Side-chain replacements in a nanobody against a TonB C-terminal domain

The target was a TonB C-terminal domain-containing protein from a Chitinophagaceae bacterium.

Target sequence: MKRQKLKRPPVQHRTRKVGELVEAVHQWPEFPGGGDVFMKYLDKVGKDVGEFLPKGVTKAYVQVEFIVDKDGVPVNFKILKGVKEGEELEDELIIRMEDMGTWKPALLHGKPVAKKMIQTITVEKP

Starting nanobody, numbered sequentially along the chain: QVQLQESGGGLVQAGGSLRLSCAASGNTDSLGRSGWYRQAPGKEREFVAAIFRLGITIYADSVKGRFTISRDNAKNTVYLQMNSLKPEDTAVYYCASNFTRYWGQGTQVTVSS

Computed backbone of the complex, before any changes:
Amino acid sequence: MKRQKLKRPPVQHRTRKVGELVEAVHQWPEFPGGGDVFMKYLDKVGKDVGEFLPKGVTKAYVQVEFIVDKDGVPVNFKILKGVKEGEELEDELIIRMEDMGTWKPALLHGKPVAKKMIQTITVEKP
Amino acid sequence: QVQLQESGGGLVQAGGSLRLSCAASGNTDSLGRSGWYRQAPGKEREFVAAIFRLGITIYADSVKGRFTISRDNAKNTVYLQMNSLKPEDTAVYYCASNFTRYWGQGTQVTVSS
């Protein structure tokens, strides 16, 4: 039945057909500027979305899957472990993660390939 | 196809301030994340600050609290306000855009004791 509808507009997230995913790669996708910059970005995102935590929740760990495609674009975001009644939080998190920009794609035998990434984001109120 | 022009570098005493500018021209539709890097003599280029399309900012630990990155989208210009400068901040500062695809020529910042 019903459901609801949220008070804010519907959110659409970036999706692409990525073809066959490989299990192993020679080089993993690389965030622009390196892993230290990536971790700083994720820390900022987790704090920035903290205002969207459901009432009564001050900290959560959200596990997100996404694919870095062969062009380096982060697509197909999926919440693997979220927050009860946390749909708004999860949408806002994905919006910001989509703004990560273009990665260096994974390489297999010197060719760029799509690769699945899984990341845990610590979300907490400021 | 994108050109980046830094300005605002110079000589300043420790404790002073400078404001760097990076103006972008050409095909600026897909600039993405913009940022500042620096390279001191004999050292590798290192990350300083970035501003993302949605406005999130990040900083290297060595400059956090002293430097502020900002953007004027109407002018396609990114700024780095540098306060409380130290001799260790002496370097050539480079603007980068579309993450690290486009680079400026660099502007020298020299901080004297």
């Amino acid at each position: 039945m019903k459901r609801q509808k949220l008070k804010r507009p519907p959110v659409q997230h970036r999706t692409r057909k990525v073809g066959e995913l490989v299990e192993a790669v020679h080089q993993w996708p690389e965030f622009p500027g390196g892993g230290d910059v990536f971790m700083k970005y994720l820390d900022k995102v987790g704090k920035d979305v903290g205002e969207f935590l459901p009432k009564g929740v001050t900290k959560a760990y959200v596990q997100v899957e996404f694919i870095v495609d062969k062009d380096g674009v982060p697509v197909n975001f999926k919440i693997l472990k979220g927050v009860k009644e946390g749909e708004e939080l999860e949408d806002e998190l994905i919006i910001r993660m989509e703004d990560m920009g273009t990665w260096k794609p994974a390489l297999l035998h010197g060719k760029p390939v799509a690769k699945k990434m899984i990341q845990t984001i610590t979300v907490e109120k400021p | 196809q994108v050109q980046l022009q830094e300005s605002g570098g110079g000589l300043v005493q420790a404790g002073g301030s400078l404001r760097l500018s990076c103006a972008a021209s050409g095909n600026t539709d897909s600039l993405g994340r913009s940022g500042w890097y620096r390279q001191a003599p004999g050292k590798e280029r290192e990350f300083v600050a970035a501003i993302f399309r949605l406005g999130i900012t990040i900083y290297a630990d060595s400059v956090k609290g002293r430097f502020t990155i900002s953007r004027d989208n109407a002018k396609n210009t990114v700024y780095l306000q540098m306060n409380s400068l130290k001799p260790e901040d002496t370097a050539v500062y480079y603007c980068a855009s579309n993450f690290t695809r486009y680079w400026g020529q660099g502007t020298q910042v020299t901080v004297s004791s």

All structures and binding outcomes here were predicted from modeled complexes, not measured.

The first candidate carried Ile56→Phe in CDR2, and predicted binding moved downward from the starting design, which served as the working design. The isoleucine had rested against the target's helical residues Tyr41, Lys44 and Arg96. With phenylalanine, the binder could not be placed reliably. Both side chains are hydrophobic, so the larger, rigid ring may simply have fitted poorly. Ile56 stayed.

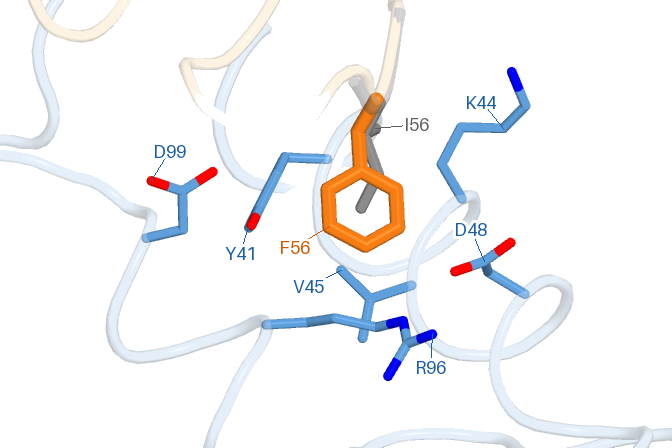
Ile56→Phe, laid onto the earlier pose near target Tyr41, Lys44 and Arg96, with the old side chain gray, the new one orange and target residues blue. Here and below, any dashes link polar atoms that lie close in one sampled model; a bond that most other predictions lack is treated as absent in the text.

Under Arg33→Ser in CDR1, the interface was predicted to be about as strong as before. The arginine had touched target Pro32 and hydrogen-bonded to its backbone, whereas the short serine made no lasting contact. Elsewhere, binder Phe52 gained target Asp99 and Met100, while binder Phe99 lost Met100. These shifts may have offset the missing bond. The working design kept its arginine.

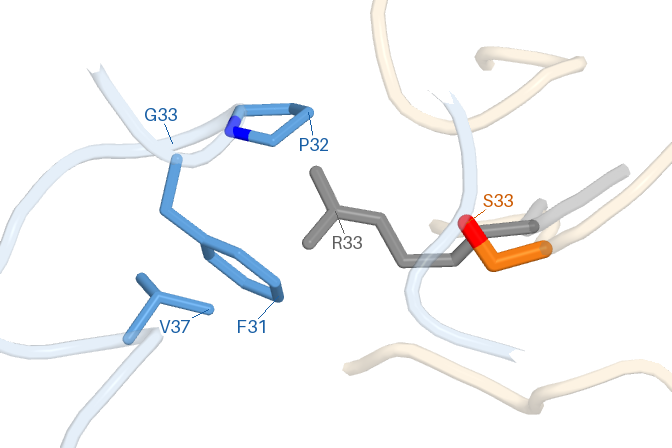
Arg33→Ser beside target Phe31, Pro32 and Gly33.

With Phe52→His in CDR2, the binder was predicted to fall far short of the working design. The phenylalanine had lain against target Phe31 and Tyr41, and without it no dependable arrangement emerged. Histidine is also aromatic, but smaller and more polar, and probably suited those hydrophobic neighbors poorly. Phe52 remained.

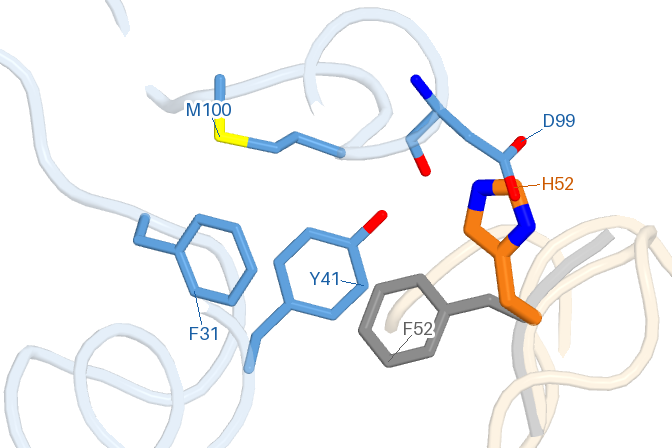
Phe52→His, laid onto the earlier pose near target Phe31 and Tyr41.

The bottom line on Leu54→Asn in CDR2 was poorer predicted binding. The leucine had contacted target Ile95 and Asp99, with its backbone hydrogen-bonded to Asp99. The variant sat differently on the target, its asparagine only grazing Gly101 and Thr102. A polar amide presumably could not reproduce leucine's fit against the helix, and the replacement was dropped.

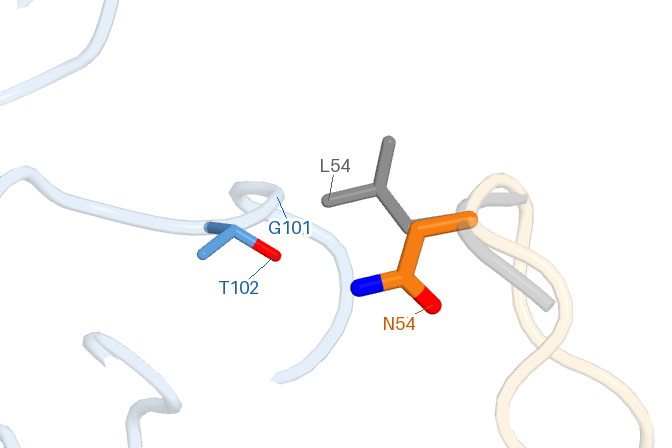
Leu54→Asn near target Gly101 and Thr102, with the old binder laid onto the new pose.

After Gly32→Arg in CDR1, modeled binding moved upward. Neither residue held a steady contact with the target, but others shifted: binder Arg33 reached target Asp99, binder Leu54 reached target Arg96, and binder Phe99 exchanged target Met100 and Gly101 for Phe31. The benefit seemed indirect, perhaps because removing a flexible glycine restrained the loop. This candidate became the working design.

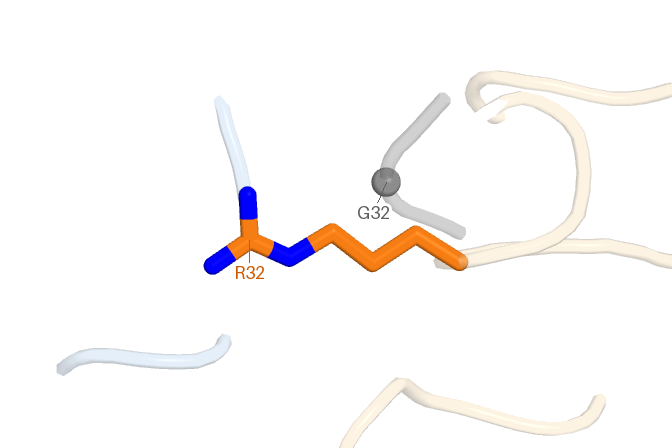
Gly32→Arg, with no target residue close enough to be drawn.

Under Phe52→Arg in CDR2, the computed interface became much weaker. The ring's contacts with target Phe31 and Tyr41 gave way to a complex too uncertain to interpret. Together with the histidine result, this suggested that the site needed a nonpolar ring and had little use for polar or charged groups. Phe52 was kept again.

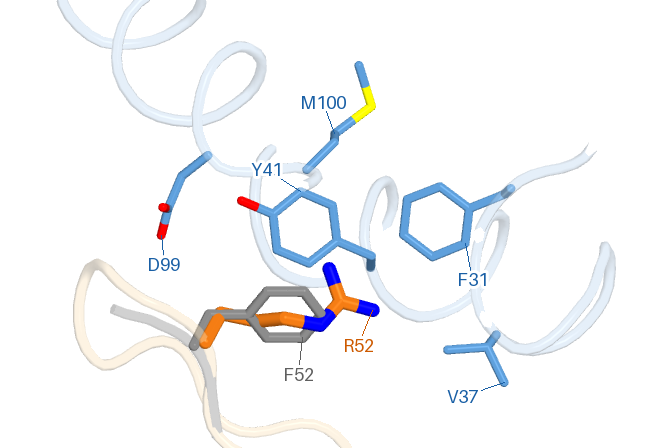
Phe52→Arg, laid onto the earlier pose near target Phe31, Val37 and Tyr41.

With Phe99→Ser in CDR3, the binder was predicted to outperform the working design. The phenylalanine had leaned on target Phe31 and Pro32. Serine gave up Phe31, kept Pro32, and both touched Thr102 and hydrogen-bonded to its backbone. A small polar residue could plausibly approach the exposed backbone of this target loop more closely than a ring could. Ser99 joined Arg32 in the working design.

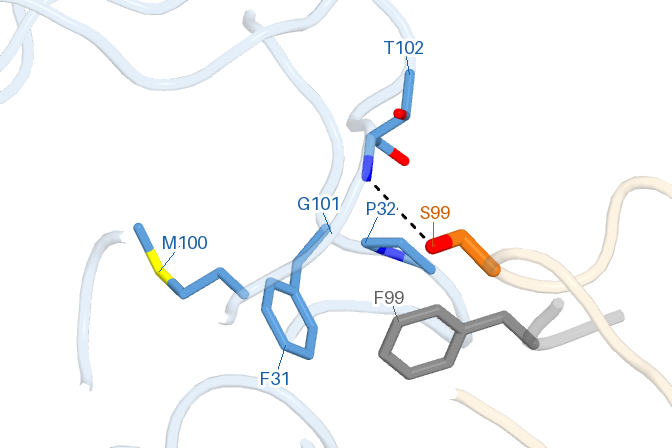
Phe99→Ser beside target Phe31, Pro32 and Thr102.

For Arg33→Tyr in CDR1, the predicted result was poorer binding. In the working design, the arginine by now hydrogen-bonded to the backbone of target Met100 and lay against Gly101. Tyrosine did neither and rested on target Pro32. Its stiff ring probably could not follow the slender arginine's path to the backbone, and Arg33 stayed.

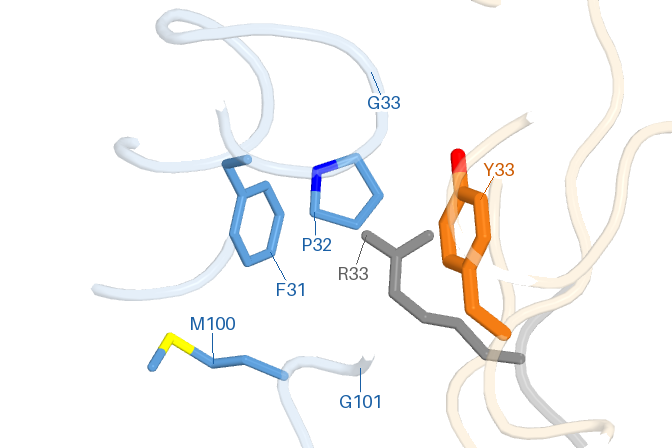
Arg33→Tyr near target Pro32, Met100 and Gly101.

Following Leu54→Glu in CDR2, predicted binding moved sharply downward. Leucine had been nestled against target Ile95, Arg96 and Asp99, with a backbone hydrogen bond to the aspartate. The glutamate variant found no trustworthy placement. Although Arg96 might have offered a charge partner, losing the hydrophobic fit and bringing an acid near Asp99 likely mattered more. Leucine was retained.

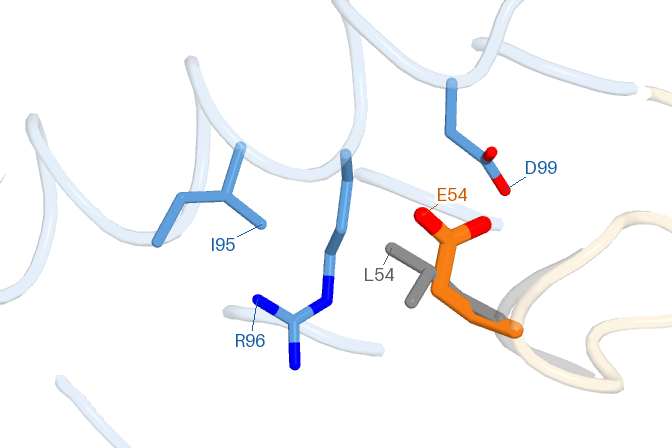
Leu54→Glu, laid onto the earlier pose near target Ile95, Arg96 and Asp99.

Under Tyr59→Gln in CDR2, the interface was expected to become weaker. Both side chains merely brushed target Lys40, so the contacts did not explain the decline. Tyrosine may have helped support the binder's own structure, and it was left in place.

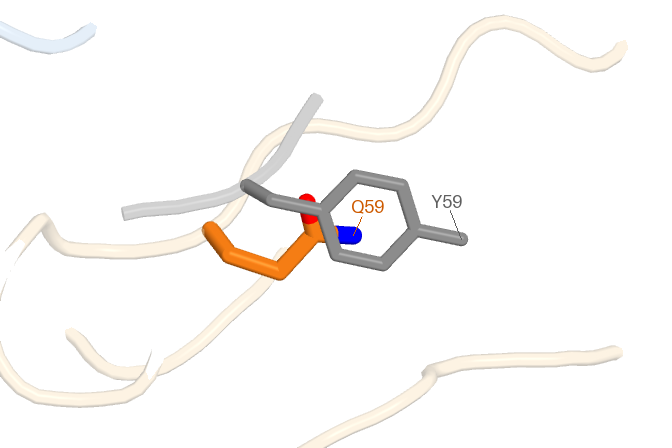
Tyr59→Gln, with no target residue near enough to be drawn.

With Ser99→Trp in CDR3, the binder was predicted to perform far below the working design. Serine had touched target Pro32 and Thr102 and bonded to the Thr102 backbone. Tryptophan spread over target Phe31, Pro32 and Val37 and bonded to the Met100 backbone instead. Its broader hydrophobic contact was no guide to the outcome: like the original phenylalanine, it missed Thr102, perhaps because its bulk held the loops apart. Ser99 remained.

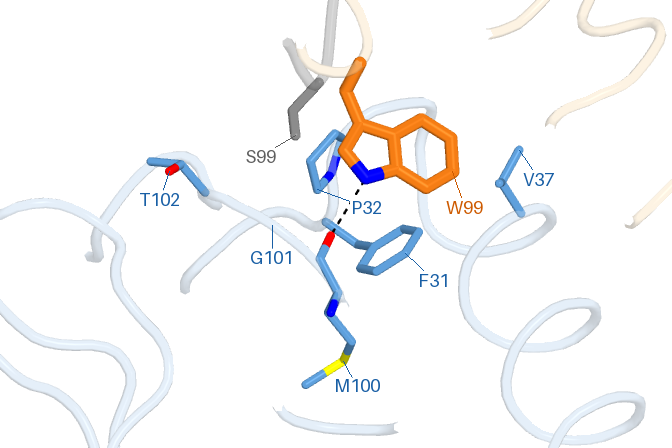
Ser99→Trp among target Phe31, Pro32, Val37, Met100 and Thr102.

The verdict on Arg33→Phe in CDR1 was much poorer modeled binding. Like tyrosine, phenylalanine settled on target Pro32 and lost arginine's Gly101 contact and bond to the Met100 backbone. Binder Phe52 gained target Met100, but binder Arg53 stopped resting against target Asp99, and binder Arg32 came near the similarly charged target Arg14. Since serine had been tolerated in the starting design, an awkward ring may have mattered as much as the lost bond. The replacement was discarded.

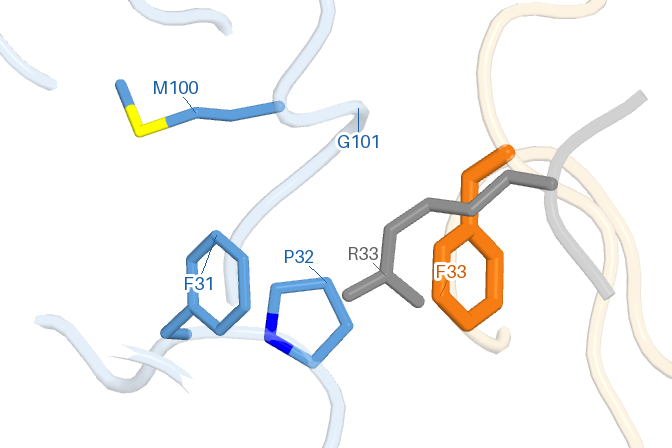
Arg33→Phe near target Pro32, Met100 and Gly101.

After Leu31→Ile in CDR1, predicted binding moved strongly upward. Neither isomer made steady contact with the target. Next door, however, binder Arg32 now lay against target Asp99 and formed a salt bridge with it, despite approaching the positive target Arg14. Binder Arg53 and Leu54 lost their backbone hydrogen bonds to Asp99, and Leu54 left target Ile95. Isoleucine branches closer to the backbone than leucine, which may have reshaped the loop and turned Arg32 toward the acid. Ile31 entered the working design.

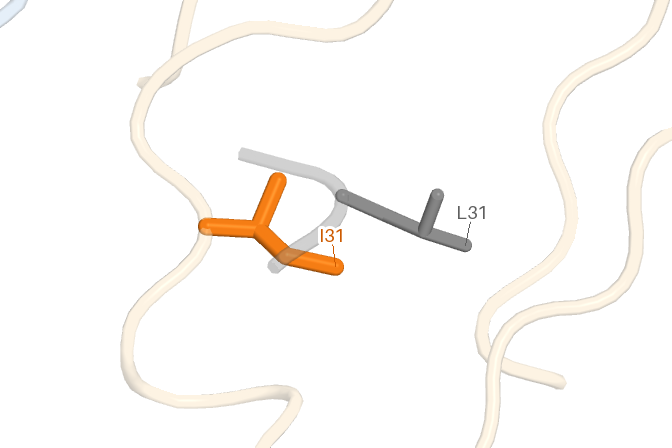
Leu31→Ile, with the old binder laid onto the new pose and no target residue close enough to be drawn.

Under Leu54→Ile in CDR2, the predicted interface became far weaker. Leucine had been resting on target Arg96. The binder took up a different position, with isoleucine against target Tyr41, Lys44, Val45 and Asp48, the patch that binder Ile56 occupied in the working design. Since size and hydrophobicity were essentially unchanged, leucine's particular shape appeared to matter too. Leu54 stayed.

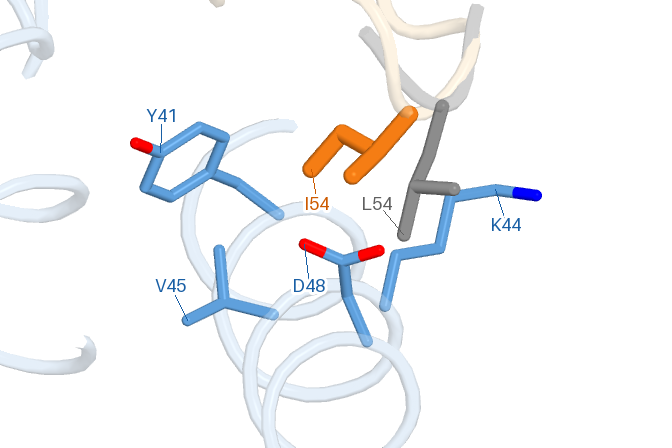
Leu54→Ile near target Tyr41, Lys44, Val45 and Asp48, with the old binder laid onto the new pose.

With Asn98→Val in CDR3, the binder was computed to trail the working design by a wide margin. The asparagine's backbone had hydrogen-bonded to that of target Thr102, whereas valine touched target Pro32. Binder Arg32 moved away from target Arg14 but also lost Asp99, salt bridge included. Binder Arg33 took over with a salt bridge and a hydrogen bond to the Asp99 backbone, and binder Phe52 also reached that aspartate. These gains apparently did not compensate. Valine has the same backbone atoms, so it probably broke the Thr102 bond by altering the loop's shape. Asn98 was kept.

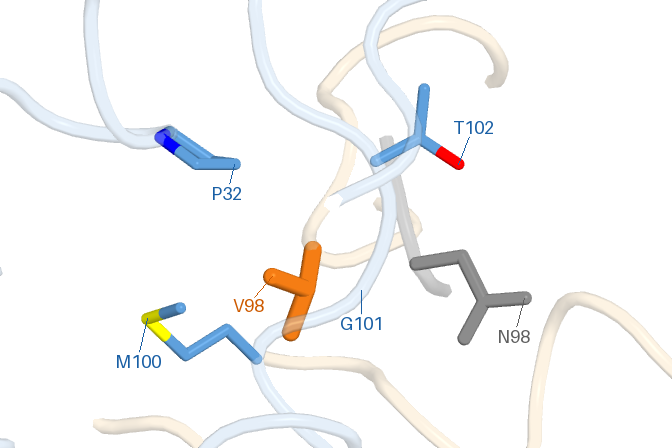
Asn98→Val near target Pro32, Gly101 and Thr102.

The upshot of Ser99→Val in CDR3 was much poorer predicted binding. Serine at this stage only skimmed target Thr102, yet the valine variant could not be positioned with any certainty. Direct contacts explained little here. Valine, phenylalanine and tryptophan are all larger and more hydrophobic than serine, suggesting that a small polar residue best let this loop meet the target. Ser99 stayed.

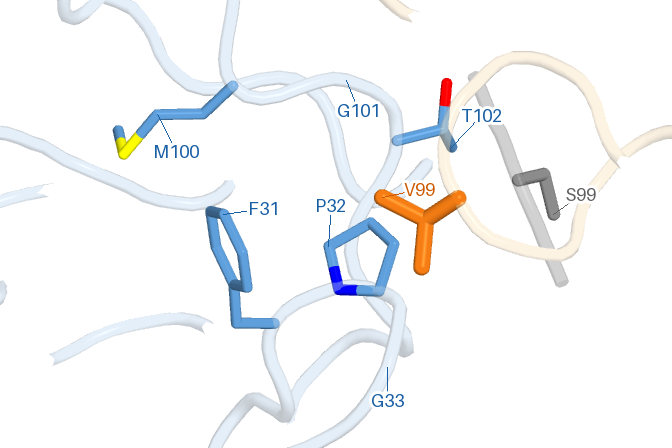
Ser99→Val, laid onto the earlier pose near target Pro32, Gly101 and Thr102.

When Leu54→Glu was tried in CDR2 with Ile31 now present, modeled binding moved steeply downward. Leucine's contact with target Arg96 disappeared as the binder shifted to another orientation. The glutamate formed a salt bridge with target Arg14 but sat near the negative target Asp99. The new charge pair seemingly could not make up for that repulsion and the loss of leucine's fit, so the working design was unchanged.

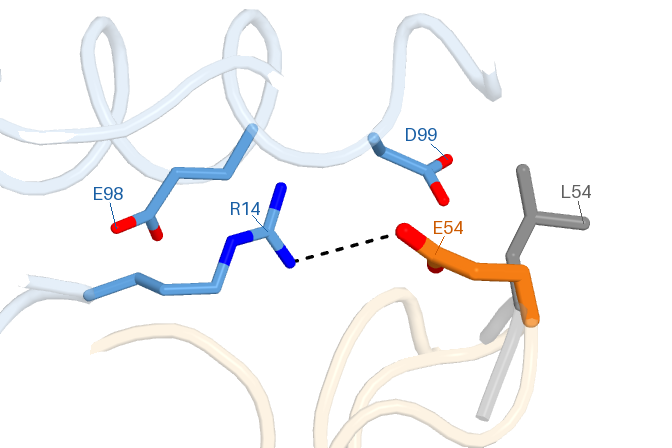
Leu54→Glu near target Arg14, Glu98 and Asp99, with the old binder laid onto the new pose.

The best design overall carried Leu31→Ile, Gly32→Arg and Phe99→Ser. It was predicted to bind far better than the starting nanobody, and its interface was modeled with confidence.

Final sequence: QVQLQESGGGLVQAGGSLRLSCAASGNTDSIRRSGWYRQAPGKEREFVAAIFRLGITIYADSVKGRFTISRDNAKNTVYLQMNSLKPEDTAVYYCASNSTRYWGQGTQVTVSS

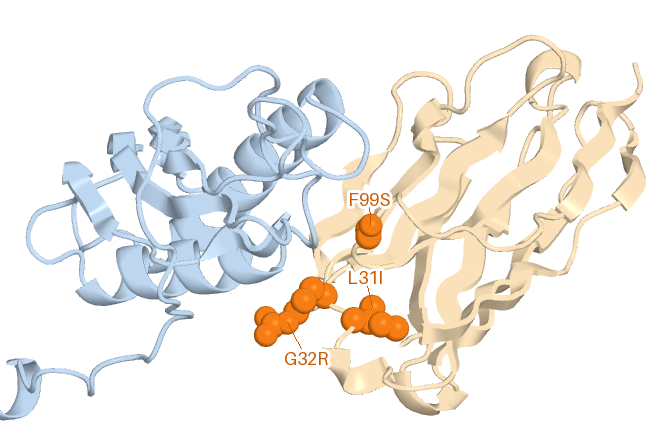
The whole final complex, with the target pale blue, the binder pale orange and the side chains that differ from the start as orange spheres.

The predictions favored a binder that covered the target's helices with well-fitted hydrophobic side chains: Phe52 against target Phe31 and Tyr41, Leu54 against target Arg96, and Ile56 along target Tyr41, Lys44, Val45 and Asp48. Binder Phe47 on target Val37 and binder Ile58 on target Lys40 and Tyr41 extended this surface, though neither was varied. Complementary charges accompanied it, with binder Arg32 and Arg53 pairing with target Asp99, and binder Asp61 with target Lys40.

At the target loops around Pro32 and from Met100 to Thr102, the predictions favored backbone hydrogen bonds and little bulk. Binder Arg33 bonded to the backbones of target Pro32 and Met100, binder Asn98 paired backbone to backbone with target Thr102, and serine did best at binder position 99. Binder Ile31 and Tyr59 were preferred despite little or no direct contact, possibly for their effect on the binder's shape.

The predictions argued against polar or charged residues at binder positions 52 and 54, rings at 33 and 56, larger hydrophobic residues at 99, and the branching of isoleucine at 54 or valine at 98.